Target, a DUF2958 domain-containing protein: MDEIAQTPMPLLTSNQREQLLANGRQPGRDHVPVVKFFNPVGIGTWLATELDADNDTCFGLADLGFPEIGSFSLEELASLSLPFGMHIERDILFTAVYPLSAYAEAAHEAGSITTAIRILSNAARLGARRGPDAFPPLAETRNPIGTHRANAPPSSASSA

Starting nanobody, numbered sequentially along its chain: AVQLQASGGGFVQPGGSLRLSCAASGFTVRDADMNWFRQAPGKEREFVSEITARGGWYYYADSVKGRFTISRDNSKNTVYLQMNSLRAEDTATYYCAKKGRLSALTGSPYYWGQGTQVTVSS

Structure prediction before any mutation:
Amino acid sequence: MDEIAQTPMPLLTSNQREQLLANGRQPGRDHVPVVKFFNPVGIGTWLATELDADNDTCFGLADLGFPEIGSFSLEELASLSLPFGMHIERDILFTAVYPLSAYAEAAHEAGSITTAIRILSNAARLGARRGPDAFPPLAETRNPIGTHRANAPPSSASSA
Amino acid sequence: AVQLQASGGGFVQPGGSLRLSCAASGFTVRDADMNWFRQAPGKEREFVSEITARGGWYYYADSVKGRFTISRDNSKNTVYLQMNSLRAEDTATYYCAKKGRLSALTGSPYYWGQGTQVTVSS
């Protein structure tokens, strides 16, 4: 009787998983983010654009105090035990209309993914109200402007 | 075990070029985010460049943009850093690193190789 159990919501719907896998077969494209995850009790926001054939390795934009593009594990996100019995959640209200590079650039300038999403959501609304030809598209780049992690520990490098 | 061997450093005059190599074993560079960092004496280790496992994405520190180019050769399991228009401030020990998956709580772990010395001096 699994419908009675108190399990967390799945991180991906079936449609989101299919889209992420399809994007993962085209890793040279600047995909639109499919899903947002967040930590409800602390720092952590993730936008995912791609999922590898292993059904675990996501690619996208992550913000743990500094936005960066990279790979992360769905199993790790799903398995986190947070304070107060909380877990990483999927943002069911999230919708993206711009490529990942636009979110990465906005997040770098703003210092957070959350602010970047707000900025780009406003830009999309203005474009829809003016029609598609009235709103210039954001610059698209295959080589996103990156920064190093400014707060990376200088002496705490781990080794295998 | 992950092993990274950086090589190709040396002495070069300002305006010169060098190509660093990072031979990897214990993993496939195609499937990893690979980085170059550098550290000058008395300074903190700083990011230089990254090439992601997914094609088409790469980053540079502002101080090296337009002068340095990161690349990889998957058939040789090797990452390169082509350094052009070298300046005295590029003098440092250069480290190749594998960036692990982002941890949801602690961010990106790094696995470091031994460094190779680059000295830019007239």

Nothing was assayed; all structures and effects on binding were predicted by a model.

## Candidate 1

Gly56→Tyr, in the binder's CDR2, left computed binding about level. Glycine had only grazed target Arg142, and tyrosine, in a shifted pose, only grazed target Gly28. The ring found little to pack against, and the starting design remained the incumbent.

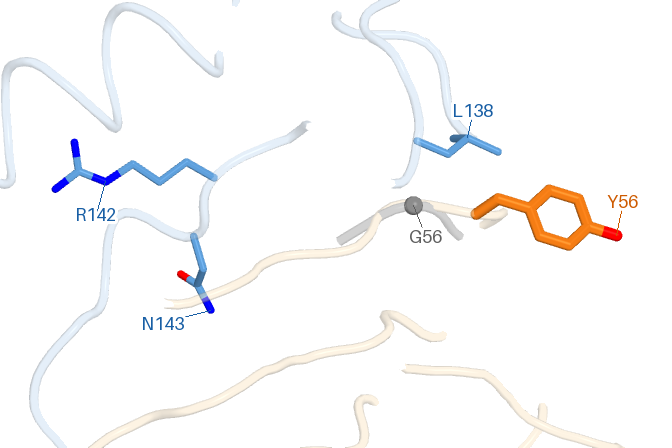
Gly56→Tyr, with the old residue gray, the new one orange, and target Leu138, Arg142 and Asn143 blue. Throughout, dashed lines are the polar contacts of just the one model drawn; some don't hold up in repeat predictions, and the text doesn't count them.

## Candidate 2

Arg101→Gln, in CDR3, ranked alongside the incumbent. Glutamine gave up the salt bridge to target Asp56 and the packing on Ser73, but still hydrogen-bonded to target Thr57 and lay against Phe72. The charge therefore seemed dispensable.

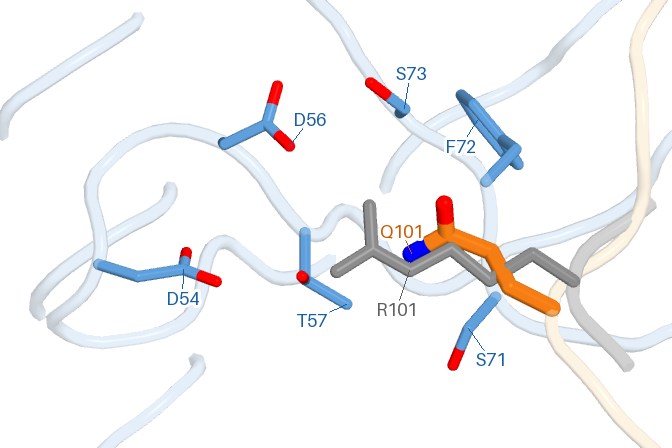
Arg101→Gln with target Asp56, Thr57, Phe72 and Ser73.

## Candidate 3

Arg54→Lys, in CDR2, made no clear difference to predicted binding. Arginine had paired with target Glu50 and Asp52, rested on Phe59 and hydrogen-bonded to the Gly24 backbone. Lysine kept only the Asp52 salt bridge, which apparently sufficed.

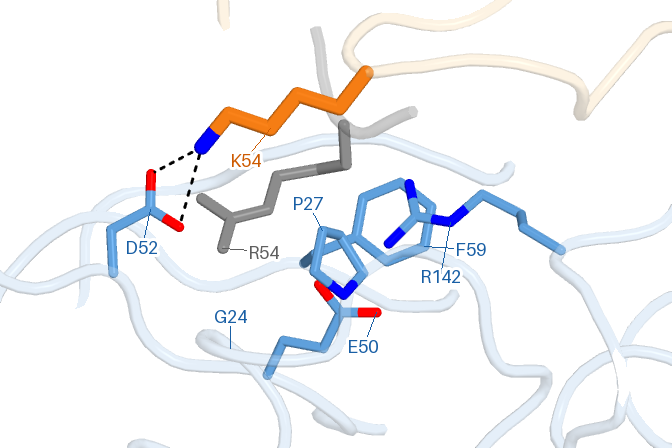
Arg54→Lys with target Gly24, Glu50, Asp52 and Phe59.

## Candidate 4

With Leu102→Tyr/Tyr110→Ser, both in CDR3, computed binding held roughly steady. Leucine had packed along target Glu68, Gly70 and Phe72 and paired backbones with Ser71; in the altered pose, tyrosine merely brushed target Glu76. Binder position 110 made little contact either way. New hydrogen bonds from binder Asp33 and Tyr59 to the target backbone may have compensated. Neither edit was kept.

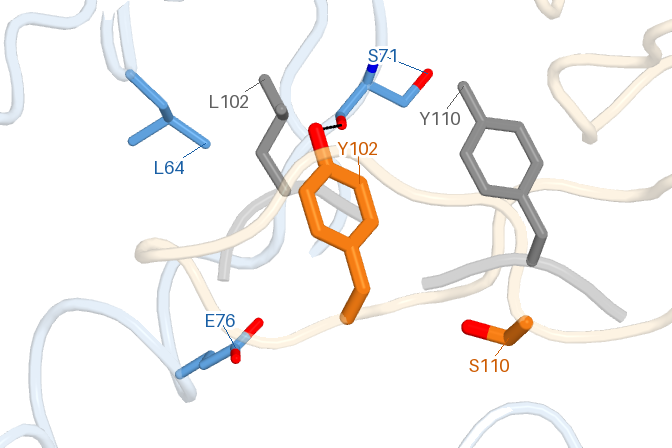
Leu102→Tyr/Tyr110→Ser with target Leu64, Ser71 and Glu76, the old binder overlaid on the new pose.

## Candidate 5

Gly56→Val ranked about even with the incumbent. Valine added packing on target loop residues Pro27 and Gly28, while binder Arg54 came off target Phe59. As with tyrosine, extra bulk here brought no evident net benefit.

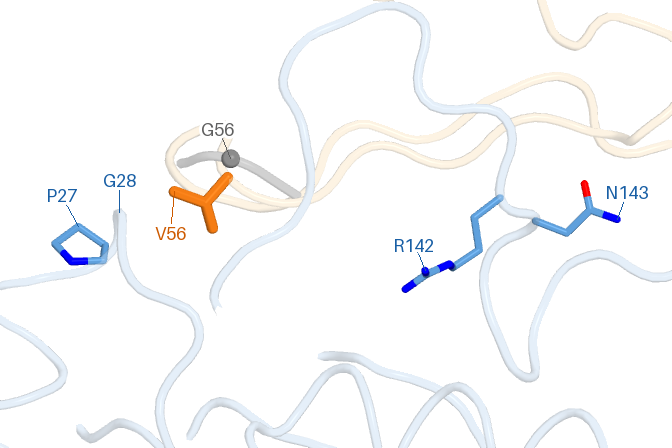
Gly56→Val with target Pro27, Gly28, Arg142 and Asn143.

## Candidate 6

Arg54→Ile was predicted to diminish binding. The model could not place this binder reliably, so its contacts were unknown. Since lysine had been tolerated, the likely cause was the loss of a long, positive side chain reaching target Asp52.

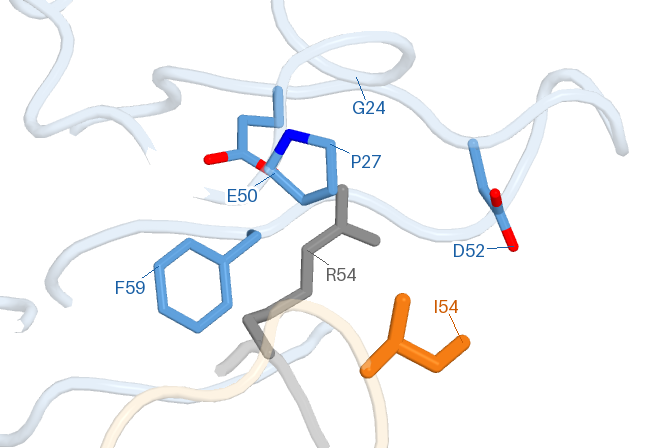
Arg54→Ile with target Glu50, Asp52 and Phe59.

## Candidate 7

Ala104→Tyr, in CDR3, was predicted to boost binding, and this candidate became the incumbent. Like alanine, tyrosine packed against target Trp46 and Leu80 and hydrogen-bonded through its backbone to Glu76. An added hydrogen bond to target Asn39 may have helped, although the pose also moved.

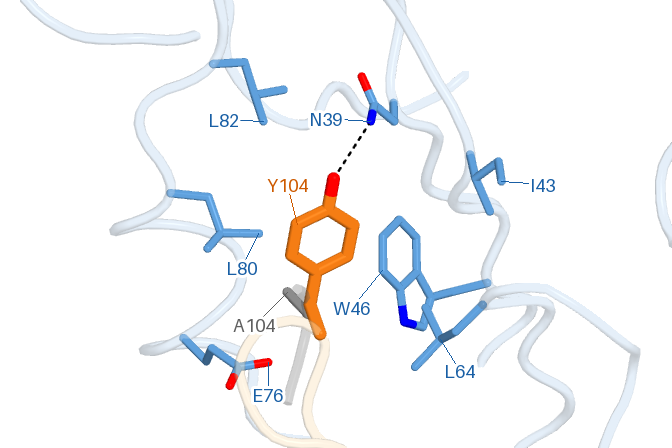
Ala104→Tyr with target Asn39, Trp46, Glu76 and Leu80.

## Candidate 8

Tyr58→Arg, in CDR2, left the ranking essentially unchanged. Tyrosine had no consistent partner in this incumbent, and arginine only skimmed target Asn143, so little seemed at stake in the exchange.

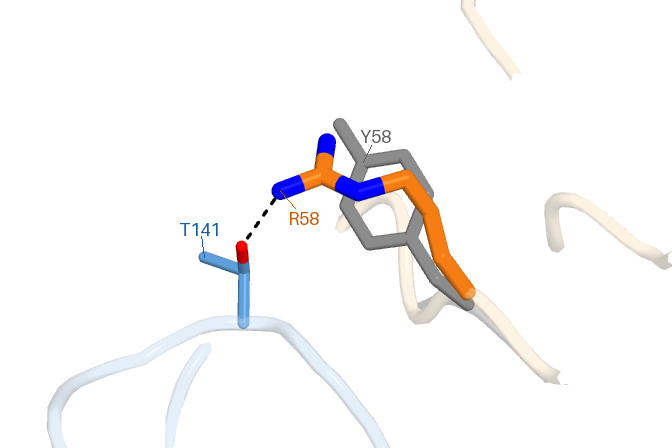
Tyr58→Arg with target Thr141, the old binder overlaid on the new pose.

## Candidate 9

After Tyr104→Val, computed binding went down. Valine kept the contact with target Trp46 and the backbone bond to Glu76, but lost Asn39 and Leu80, packing instead on target Glu76 and Leu77. A side chain branched so near the backbone may have fitted poorly against this helix.

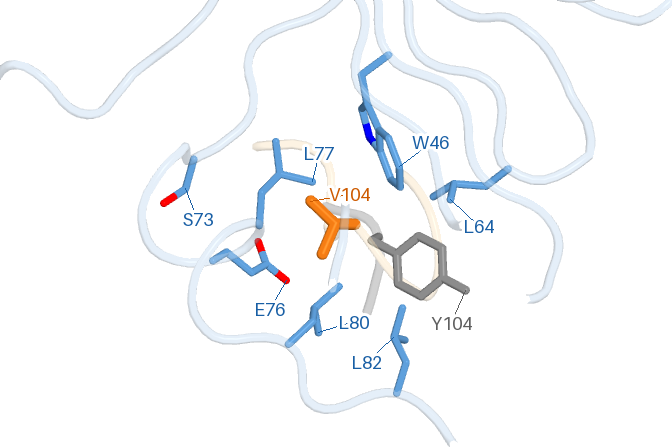
Tyr104→Val with target Trp46, Glu76, Leu77 and Leu80.

## Candidate 10

Ser103→His, in CDR3, was predicted to destabilize the complex. Serine had hydrogen-bonded to target Glu76; histidine bonded to target Glu68 instead, and binder Leu102 lost its packing there. The larger ring probably could not occupy the hydroxyl's place without disturbing the loop's seating.

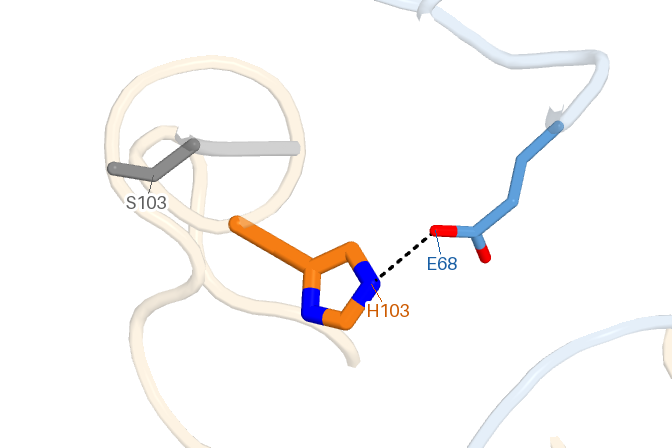
Ser103→His with target Glu68, the old binder overlaid on the new pose.

## Candidate 11

Gly55→Lys/Leu102→Ile ranked higher, and both edits were carried forward. In CDR2, where glycine had scarcely reached target Pro27, lysine hydrogen-bonded to the backbone of target Pro27 and Arg29, formed a salt bridge with its Glu50 and lay across Phe59. In CDR3, isoleucine preserved leucine's strand contacts and added hydrophobic packing on target Ala62 and Leu64. Either edit, or both, could have supplied the gain.

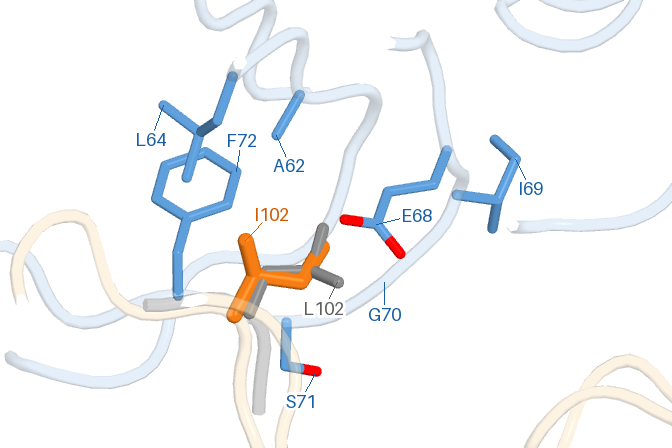
Leu102→Ile with target Ala62, Leu64, Glu68, Gly70 and Ser71.

## Candidate 12

Trp57→Leu/Tyr104→Glu made the nanobody far less likely to bind, by the model, and no dependable pose emerged. In CDR2, tryptophan had spanned target Asp30, Ser101 and Pro144, a broad surface for leucine to cover. Glutamate put a charge where tyrosine had met hydrophobic target Trp46, Leu80 and Leu82, close to acidic Glu76. Both were plausible liabilities, but their effects could not be separated.

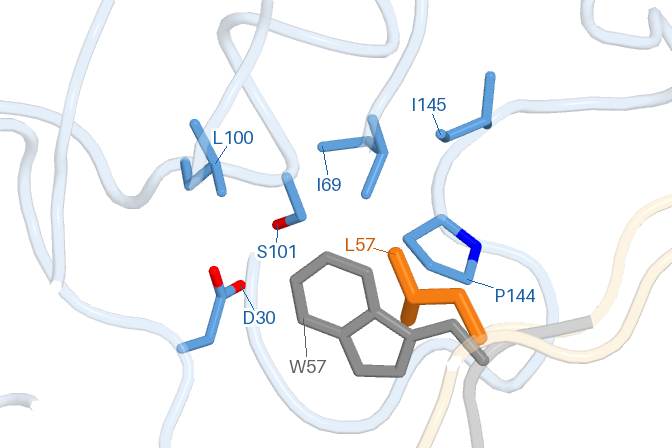
Trp57→Leu with target Asp30, Ser101 and Pro144, the variant overlaid on the earlier design's pose.

## Candidate 13

Lys55→Trp had little effect on computed binding, and lysine stayed. In a shifted pose, tryptophan traded lysine's polar bonds for packing on target Asp30, Ile69, Leu100 and Ser101. Burying a large ring apparently served about as well as pairing a charge.

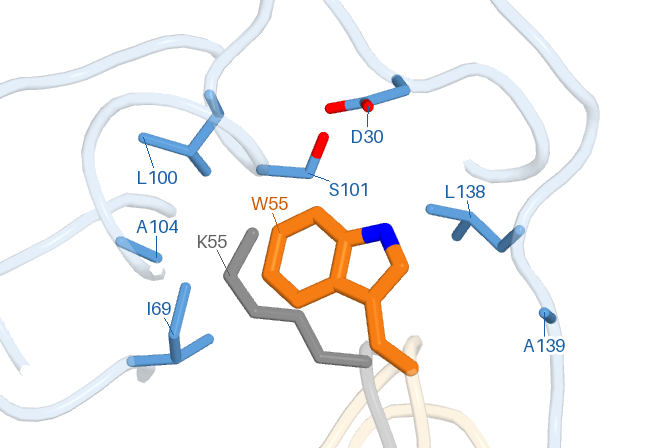
Lys55→Trp with target Asp30, Ile69, Leu100 and Ser101, the old binder overlaid on the new pose.

## Candidate 14

Tyr58→Ile/Ile102→Lys ranked lower. In this incumbent, binder Tyr58 had hydrogen-bonded to target Arg142 and packed against it and Asn143; isoleucine found no lasting contact. Binder Lys102 gained a salt bridge to target Glu68 but lost Gly70 and brought a charge beside nonpolar Ala62 and Leu64. Binder Asp33 also drew near the like-charged target Glu68. The decline could not be assigned to either edit alone.

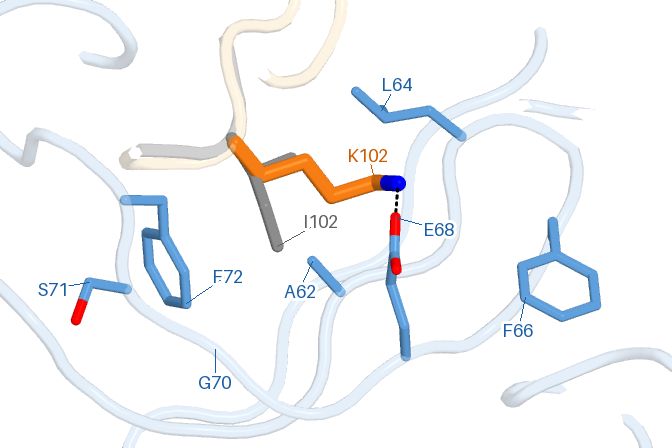
Ile102→Lys with target Ala62, Leu64, Glu68 and Gly70.

## Candidate 15

With Tyr104→Ala, computed binding went up, and the starting residue returned to the incumbent. Alanine kept target Trp46 and the backbone bond to Glu76, surrendering Asn39, Leu80 and Leu82. Elsewhere, binder Glu50, Thr52 and Trp57 gained contacts with target His148, Ile69 and Leu100, respectively. The local contacts did not explain this reversal of candidate 7; the preference may have changed once the binder carried Lys55 and Ile102.

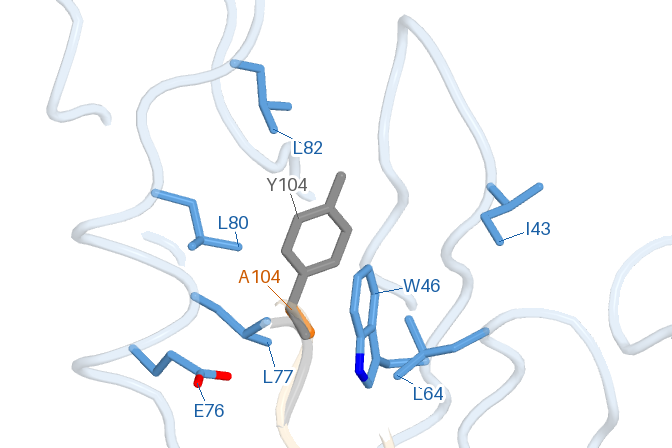
Tyr104→Ala with target Trp46, Glu76, Leu80 and Leu82.

## Candidate 16

Arg101→Gly was predicted to diminish binding. The salt bridge to target Asp56 and the hydrogen bond to Thr57 vanished, leaving a faint touch on Ser71. Glutamine had been tolerated earlier, suggesting that the Thr57 bond, or the loop's stiffness, mattered more than charge.

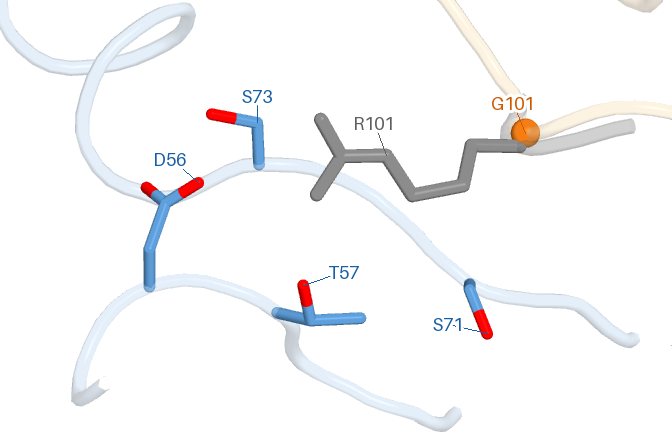
Arg101→Gly with target Asp56, Thr57, Ser71 and Ser73.

## Candidate 17

Asp33→Phe, in CDR1, was predicted to stabilize the complex greatly and was kept. Aspartate had hovered at the edge of target Ile69, Gly70 and Ser71, whereas phenylalanine packed against target Phe59, Ile69 and Gly70. Glycine leaves a strand's face open to a flat ring, so the edit probably filled a hydrophobic patch while removing a poorly paired charge.

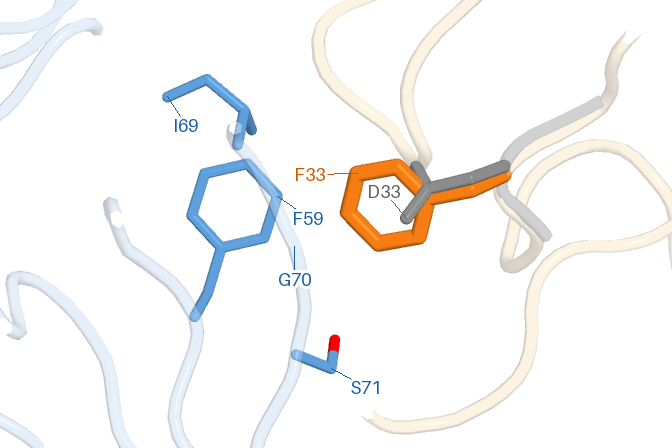
Asp33→Phe with target Phe59, Ile69, Gly70 and Ser71.

## Candidate 18

Lys55→Asn sent computed binding down. Asparagine still touched target Phe59 but lost the salt bridge to target Glu50 and the backbone bonds to Pro27 and Arg29. It seemed too short for lysine's polar network and too small for tryptophan's alternative packing.

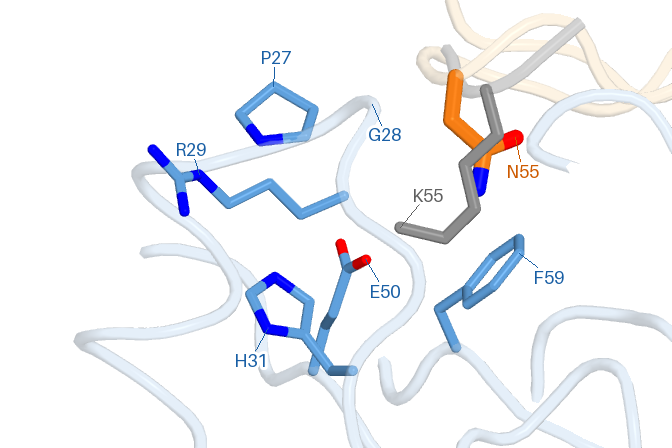
Lys55→Asn with target Pro27, Arg29, Glu50 and Phe59.

## What the predictions favored

Candidate 17, carrying Asp33→Phe/Gly55→Lys/Leu102→Ile, was the best overall and ranked far higher than the start, with a confidently predicted interface.

Its sequence: AVQLQASGGGFVQPGGSLRLSCAASGFTVRDAFMNWFRQAPGKEREFVSEITARKGWYYYADSVKGRFTISRDNSKNTVYLQMNSLRAEDTATYYCAKKGRISALTGSPYYWGQGTQVTVSS

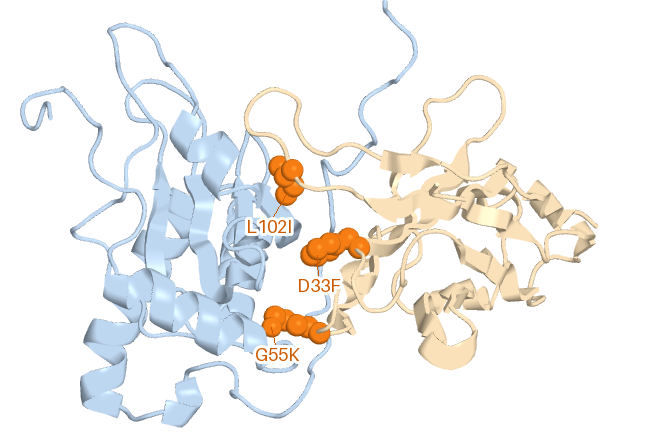
The final complex, with the target pale blue, the binder pale orange and side chains differing from the start as orange spheres.

The predictions favored a binder that covered the target strand from Glu68 to Ser71. The clearest preference was for phenylalanine over aspartate at binder position 33, against target Phe59, Ile69 and Gly70. Binder Ile102 lay along the same strand, though its contribution was never isolated, and binder Lys99 paired with target Glu68.

Around this center, the model favored a positive side chain at binder position 54, facing target Asp52, and either lysine or tryptophan at 55, with Trp57 providing broad packing nearby. In CDR3 it favored a long polar residue at 101 for target Thr57 and a small hydroxyl at 103 for target Glu76. Binder position 104, against target Trp46, depended on context, with alanine preferred to tyrosine once Lys55 and Ile102 were present. Added bulk at 56 offered no advantage.

The predictions argued against binder Ile54, Asn55, Gly101, His103 and Val104, against Ile58 combined with Lys102, and most strongly against Leu57 combined with Glu104.